Mutating a minibinder against a Rhizomicrobium DUF3168 protein

The target is a DUF3168 domain-containing protein from Rhizomicrobium, and the sequence used here may be just one domain of it. The binding site is a set of strands and nearby loops, where hydrophobic side chains lie among charged and polar ones.

Target sequence: MTAPSWALQRAIFAALSADAAVTALIGTRIYDGVPAAAPLPYLVLGESEERDASSDTPATRHALRLTIWSRGGGTREVKEIAGAVIAVLHGAALTLSGHRLIDLAFTSAEYGRQSNGTATRAVLRFSAFTEPF

Starting minibinder, 80 residues: QILGRLSEDDRLNLRYILNRLVQRHPDAFSAEEKRAIRRALDEGVPSERMRRILRRLAEAYEGEGRRLAERLEEEFARAR

All the structures and binding outcomes here come from computed models of the complex, and none is measured.

The starting binder relies mostly on helix 1. Its L12 rests on target T107 and S127, while its Y16 lies against target I102 and F129 and hydrogen bonds to E131. Binder R15 forms a salt bridge with target D103, and binder N19 and Q23 gather around target I102. Binder D9 pairs with target R61, and binder R20 and R24 reach the target loop containing D56 and T57. From helix 2, binder D42 hydrogen bonds to target H90. Every mutation below is in the binder, and each mutant is built from and compared with the baseline, meaning the best design so far.

The first mutant carries L12→F and R24→S, and it is predicted to be a much weaker binder than the start. The model cannot place it reliably, so there are no new contacts to inspect. Phenylalanine may be too bulky for the leucine's spot on target T107 and S127, and serine is probably too short to reach target T57. The starting design remains the baseline.

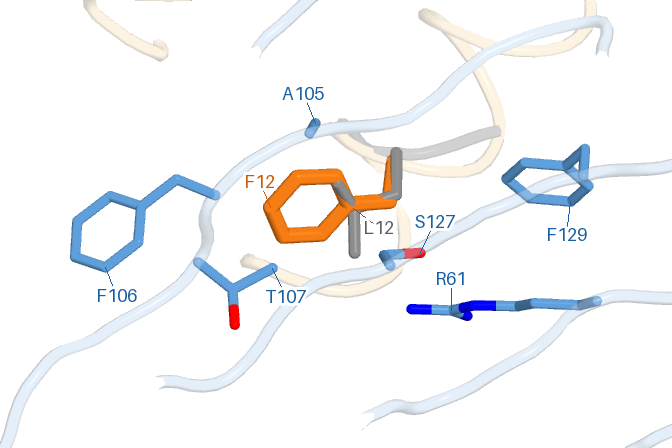
Binder L12→F, with the old side chain in gray, the new one in orange and target residues including T107, S127 and F129 in blue. Each close-up shows one of several predicted models, with close polar atoms joined by dashes; only those that persist from model to model count as bonds in the text.

Together, I2→V, E33→D and R35→E boost predicted affinity for the target. Position 2 is in a loop and the other two are in helix 2. None makes a lasting target contact before or after, so the contacts do not explain the gain. This mutant becomes the baseline.

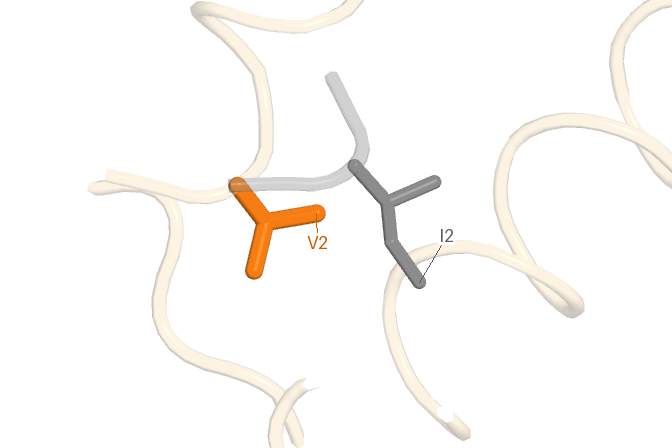
Binder I2→V, with no target residue near enough to draw.

With D9→E and N19→G, both in helix 1, modelled recognition of the target is about equal to the baseline's. Glutamate keeps the negative charge and the salt bridge to target R61. Glycine gives up the hydrogen bond to target D103 and only grazes I102, and binder Q23 loses its bond to the I102 backbone. Those hydrogen bonds seem dispensable here, unless the glutamate compensates. Neither mutation is kept.

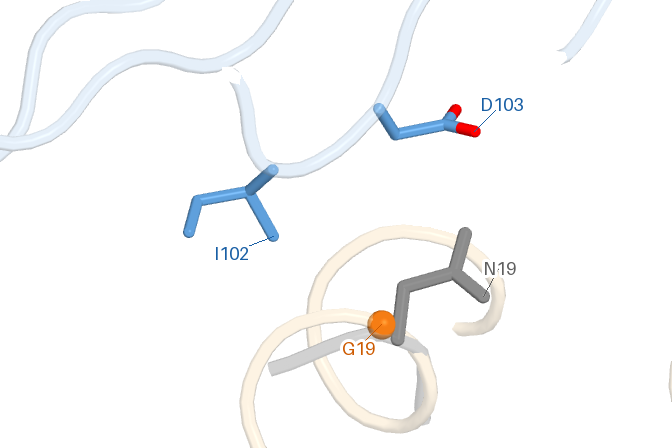
Binder N19→G beside target I102 and D103.

The K34→R, A40→V and R51→E mutant comes out of the prediction as the stronger binder. These positions in helices 2 and 3 have no steady contact with the target in either form. An effect on the binder's own helix packing or charge distribution is possible, but that is a guess. All three are carried forward.

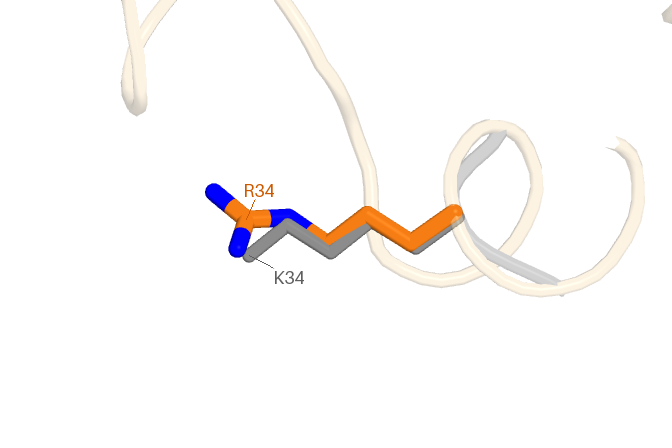
Binder K34→R, with no target residue within drawing range.

Combining D9→S, N19→L and D42→R severely compromises computed affinity. Serine reduces the salt bridge with target R61 to a hydrogen bond. Leucine puts a nonpolar group against target D103, where asparagine offers a hydrogen bond, and arginine loses the link from helix 2 to target H90. Binder Q23 also stops resting on target I102. Since glycine at 19 is tolerated in the earlier mutant, the missing asparagine alone is an unlikely explanation. The baseline stays.

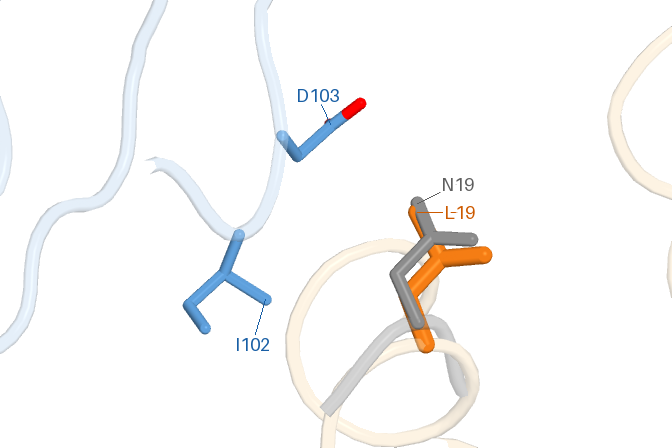
Binder N19→L next to target I102 and D103.

In the L12→E, R15→Q and R24→A mutant, predicted recognition is far poorer than in the baseline, and no dependable complex emerges. In the baseline, binder R15 pairs with target D103, and binder R24 now pairs with target D56 and E131. Removing both arginines and adding a carboxylate makes helix 1 much more negative, which probably suits this acidic surface badly. The mutant is dropped.

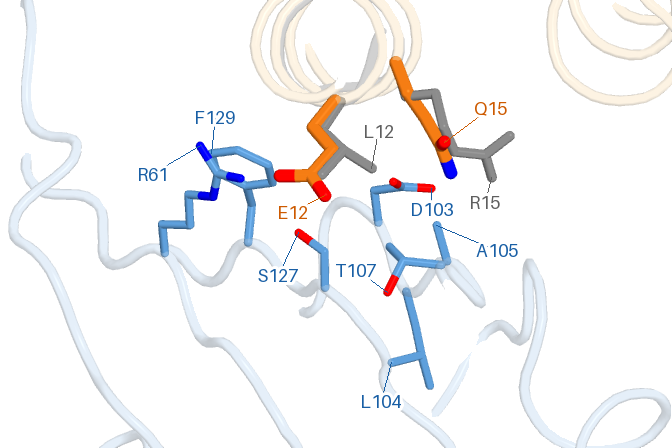
Binder L12→E and R15→Q laid onto the earlier design's pose, near target D103, A105, T107 and S127.

The E8→H and Y16→W mutant is expected to bind much more weakly than the baseline. In helix 1, histidine settles against target T107, which the glutamate only brushes. Tryptophan keeps the tyrosine's contact with target F129, but trades I102 and the hydrogen bond to E131 for contacts with R61 and D103. Binder D9 also loses its salt bridge to target R61. The larger ring may disturb these charged neighbors, though the histidine could share the blame. Both are discarded.

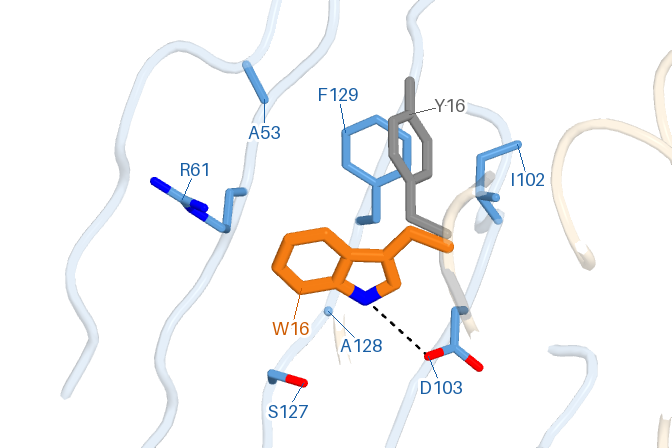
Binder Y16→W among target R61, I102, D103 and F129.

The mutations R15→H, Q23→Y and D42→Q sharply reduce predicted affinity, leaving the binder's placement uncertain. Histidine is shorter than arginine and mostly neutral, so it is unlikely to replace the salt bridge to target D103. The other two mutations put the hydrogen bonds to the target's I102 backbone and H90 at risk. The baseline is unchanged.

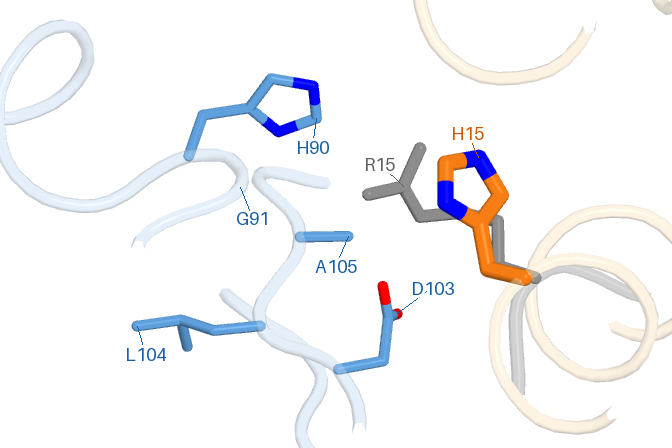
Binder R15→H with target H90, D103, L104 and A105.

With R15→Q and Y16→D, modelled recognition falls far below the baseline's, and the model finds no convincing binding mode. Glutamine cannot form a salt bridge with target D103. Aspartate removes the ring that covers target I102 and F129, and would put a negative charge near target E131. Either could be costly, and neither is kept.

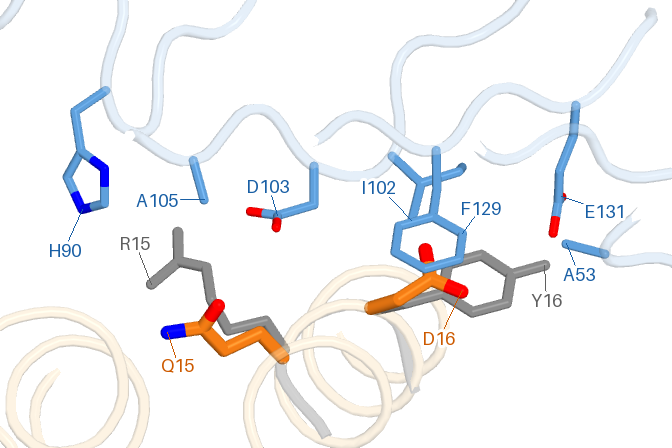
Binder Y16→D and R15→Q overlaid on the earlier design's pose, with target I102, D103, F129 and E131.

The mutant with D9→N and R20→F is predicted to be by far the weaker binder. Its geometry is too uncertain to read, but both mutations remove a charge that has a partner in the baseline. Binder D9 pairs with target R61, while binder R20 pairs with target D56 and hydrogen bonds to S55. A phenyl ring can do neither job at that polar loop. The baseline holds.

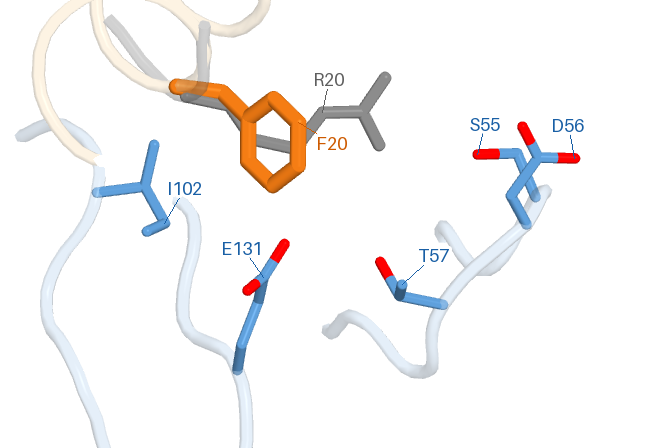
Binder R20→F near target S55, D56, T57 and E131.

Pairing Q23→G with D42→M lowers computed affinity. Glycine loses both the packing against target I102 and the hydrogen bond to its backbone, and may also loosen helix 1. Methionine lies against target H90 and G91 in place of the aspartate's hydrogen bond, and binder E8 gains packing against target T107. The new packing apparently does not cover the losses, and the mutant is set aside.

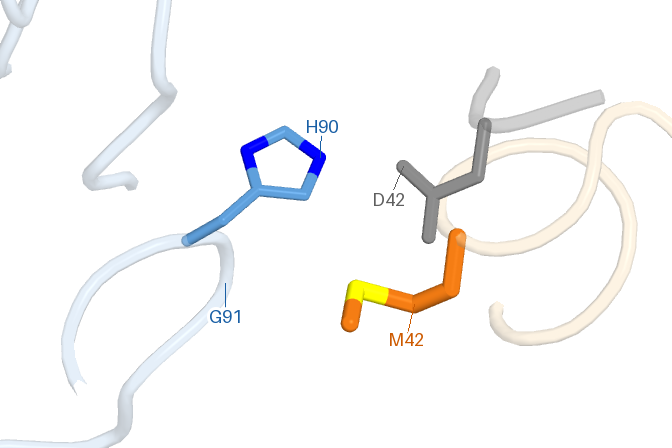
Binder D42→M beside target H90 and G91.

In the L12→Y and Y16→F mutant, predicted recognition is much poorer than in the baseline, with no trustworthy docked structure. Phenylalanine at 16 lacks the hydroxyl that bonds to target E131, and tyrosine at 12 would have to fit a ring onto target T107 and S127. Replacing L12 with phenylalanine, glutamate or tyrosine accompanies a large loss each time. That suggests leucine fits this spot well, although it is never mutated alone. The baseline stays.

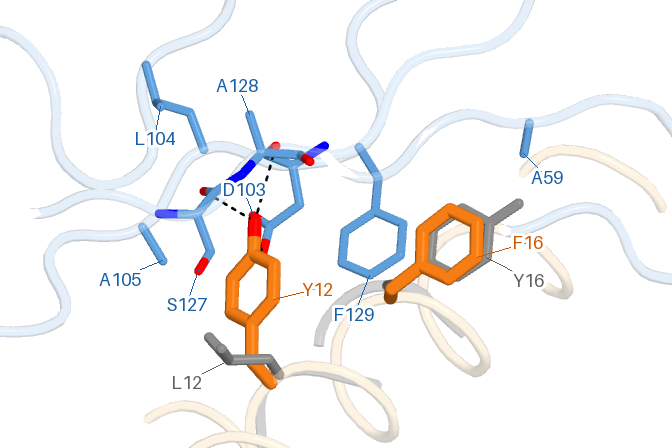
Binder L12→Y and Y16→F with target D103, A105, S127 and F129.

The L14→A and A60→E mutant is modelled as a stronger binder than the baseline. Neither position, in helices 1 and 3 respectively, holds a target contact before or after. Elsewhere, binder E64 gains a hydrogen bond to target S55, while also coming close to the like charge of target D56. This hints at a small shift in how the binder sits, without clearly explaining the gain. Both mutations join the baseline.

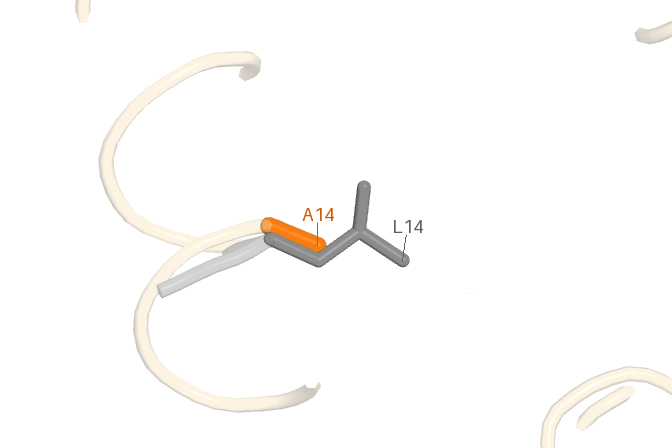
Binder L14→A, with no target residue close enough to show.

The L6→M and L68→V mutations leave predicted affinity about where it is. These are conservative hydrophobic swaps in a loop and in helix 4, and neither site engages the target. Binder N19 loses its packing against target I102 at no evident cost. They are not carried forward.

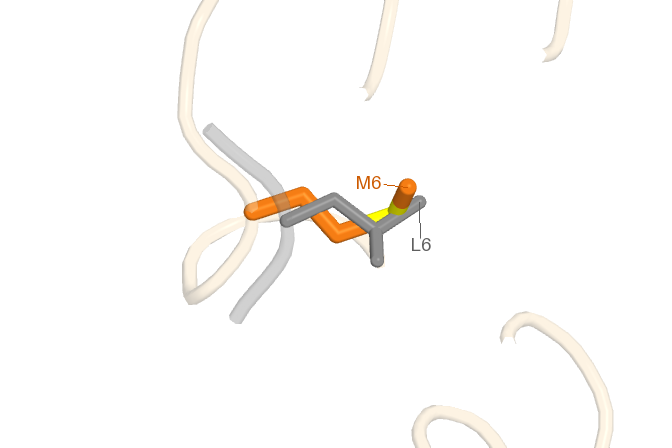
Binder L6→M, with no target residue close enough to appear.

With Y16→V and L57→I, computed recognition is improved over the baseline. Valine in helix 1 keeps the contact with target F129 but gives up I102 and the hydrogen bond to E131. Binder position 57, in helix 3, has no steady target contact either way. The surrounding polar contacts rearrange: binder N13 takes over from D9 at target R61, binder N19 takes over from Q23 at the target's I102 backbone, and binder E64 lets go of target S55. A smaller residue at 16 may let the helix seat differently. This is the new baseline.

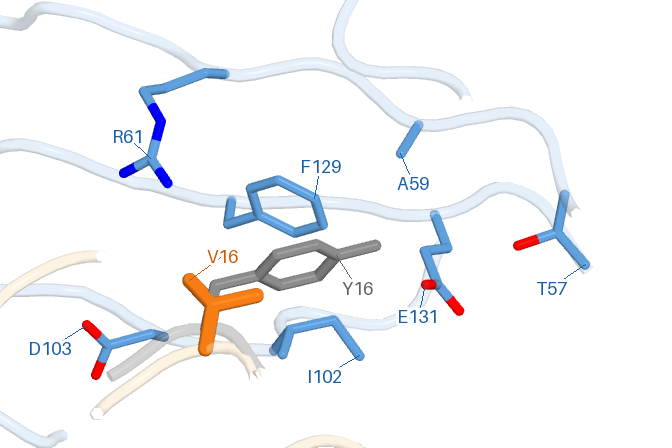
Binder Y16→V with target R61, I102, F129 and E131.

The Q1→S, V16→Y and G65→D mutant is predicted to be neither stronger nor weaker. Positions 1 and 65, at the N terminus and in helix 4, form no lasting target contacts. Tyrosine regains target I102 and E131, the polar rearrangement just described reverses, and binder R20 loses a salt bridge to target E131. Valine and tyrosine thus seem to support comparable arrangements, so the preceding gain cannot simply be credited to valine and may owe something to L57→I. The baseline keeps V16.

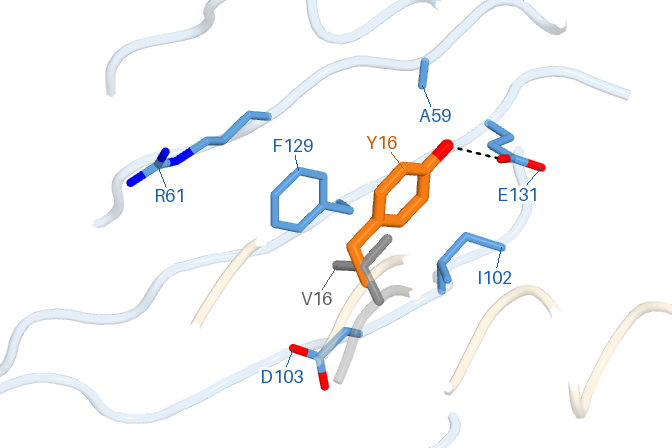
Binder V16→Y with target R61, I102, F129 and E131.

Introducing N13→R, Q23→R and E74→R greatly weakens predicted affinity. In helix 1, arginine at 13 loses the asparagine's hydrogen bond to target R61. Binder Q23, which now bonds to the backbone of target L101 and rests on I102, becomes an arginine pressed against target R100. Position 74 in helix 4 stays out of contact. Charge repulsion is a plausible cause, since both helix 1 sites lie near target arginines. None is kept.

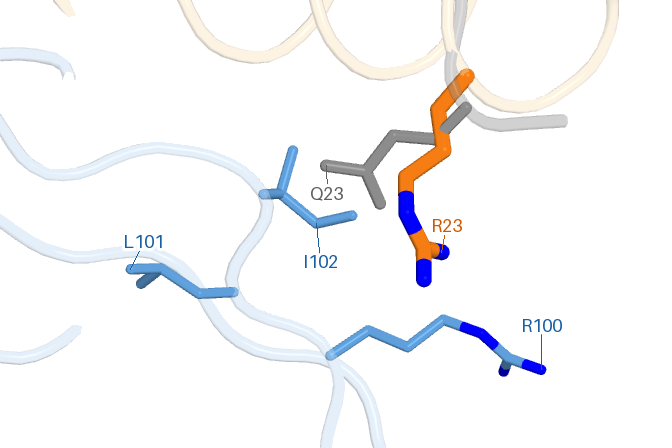
Binder Q23→R beside target R100, L101 and I102.

In the N13→W, N19→W and D42→T mutant, modelled recognition is far poorer than in the baseline, and the binder has no reliable position on the target. The two asparagines supply hydrogen bonds to target R61, D103 and the I102 backbone, and tryptophans probably crowd these close approaches. Threonine may also lose the bond to target H90. The baseline is retained.

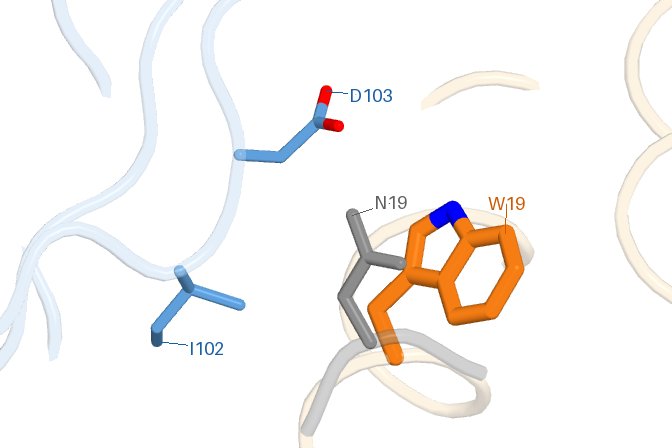
Binder N19→W next to target I102 and D103.

The best design overall is therefore the one reached with Y16→V and L57→I, which also carries I2→V, L14→A, E33→D, K34→R, R35→E, A40→V, R51→E and A60→E. It is predicted to bind far better than the start, and its interface is modelled with confidence. Apart from position 16, the retained mutations make no steady target contact, so direct contacts leave much of the gain unexplained.

Final sequence: QVLGRLSEDDRLNARVILNRLVQRHPDAFSAEDREAIRRVLDEGVPSERMERILRRIAEEYEGEGRRLAERLEEEFARAR

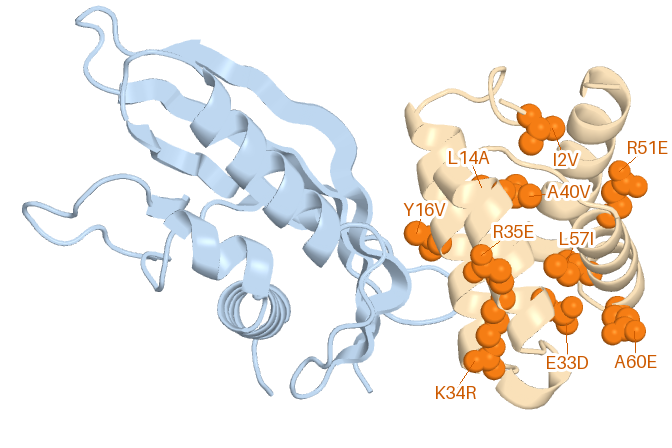
The whole final complex, with the target in pale blue, the binder in pale orange and side chains that differ from the start as orange spheres.

Against this target, the predictions favor a helix with modest hydrophobic side chains on the strands and matched polar groups around them. That means leucine at binder position 12 on target T107 and S127, and valine or tyrosine at 16 on target F129. Arginines at binder positions 15, 20 and 24 meet the target's acidic D103, E131 and D56. Neutral amides at 13, 19 and 23 hydrogen bond to target R61, D103 and the backbone of L101 and I102, although glycine appears tolerable at 19. Aspartate at 42 ties helix 2 to target H90.

The predictions disfavor rings or an acid at binder position 12, tryptophan or aspartate at 16, bulky hydrophobic residues at 19, loss of the interface arginines or D42, and new positive charges facing target R61 or R100. Because these mutations all come in combinations, each warning is an inference. Overall, the models favor preserving the chemistry of the binding face while varying the positions around it.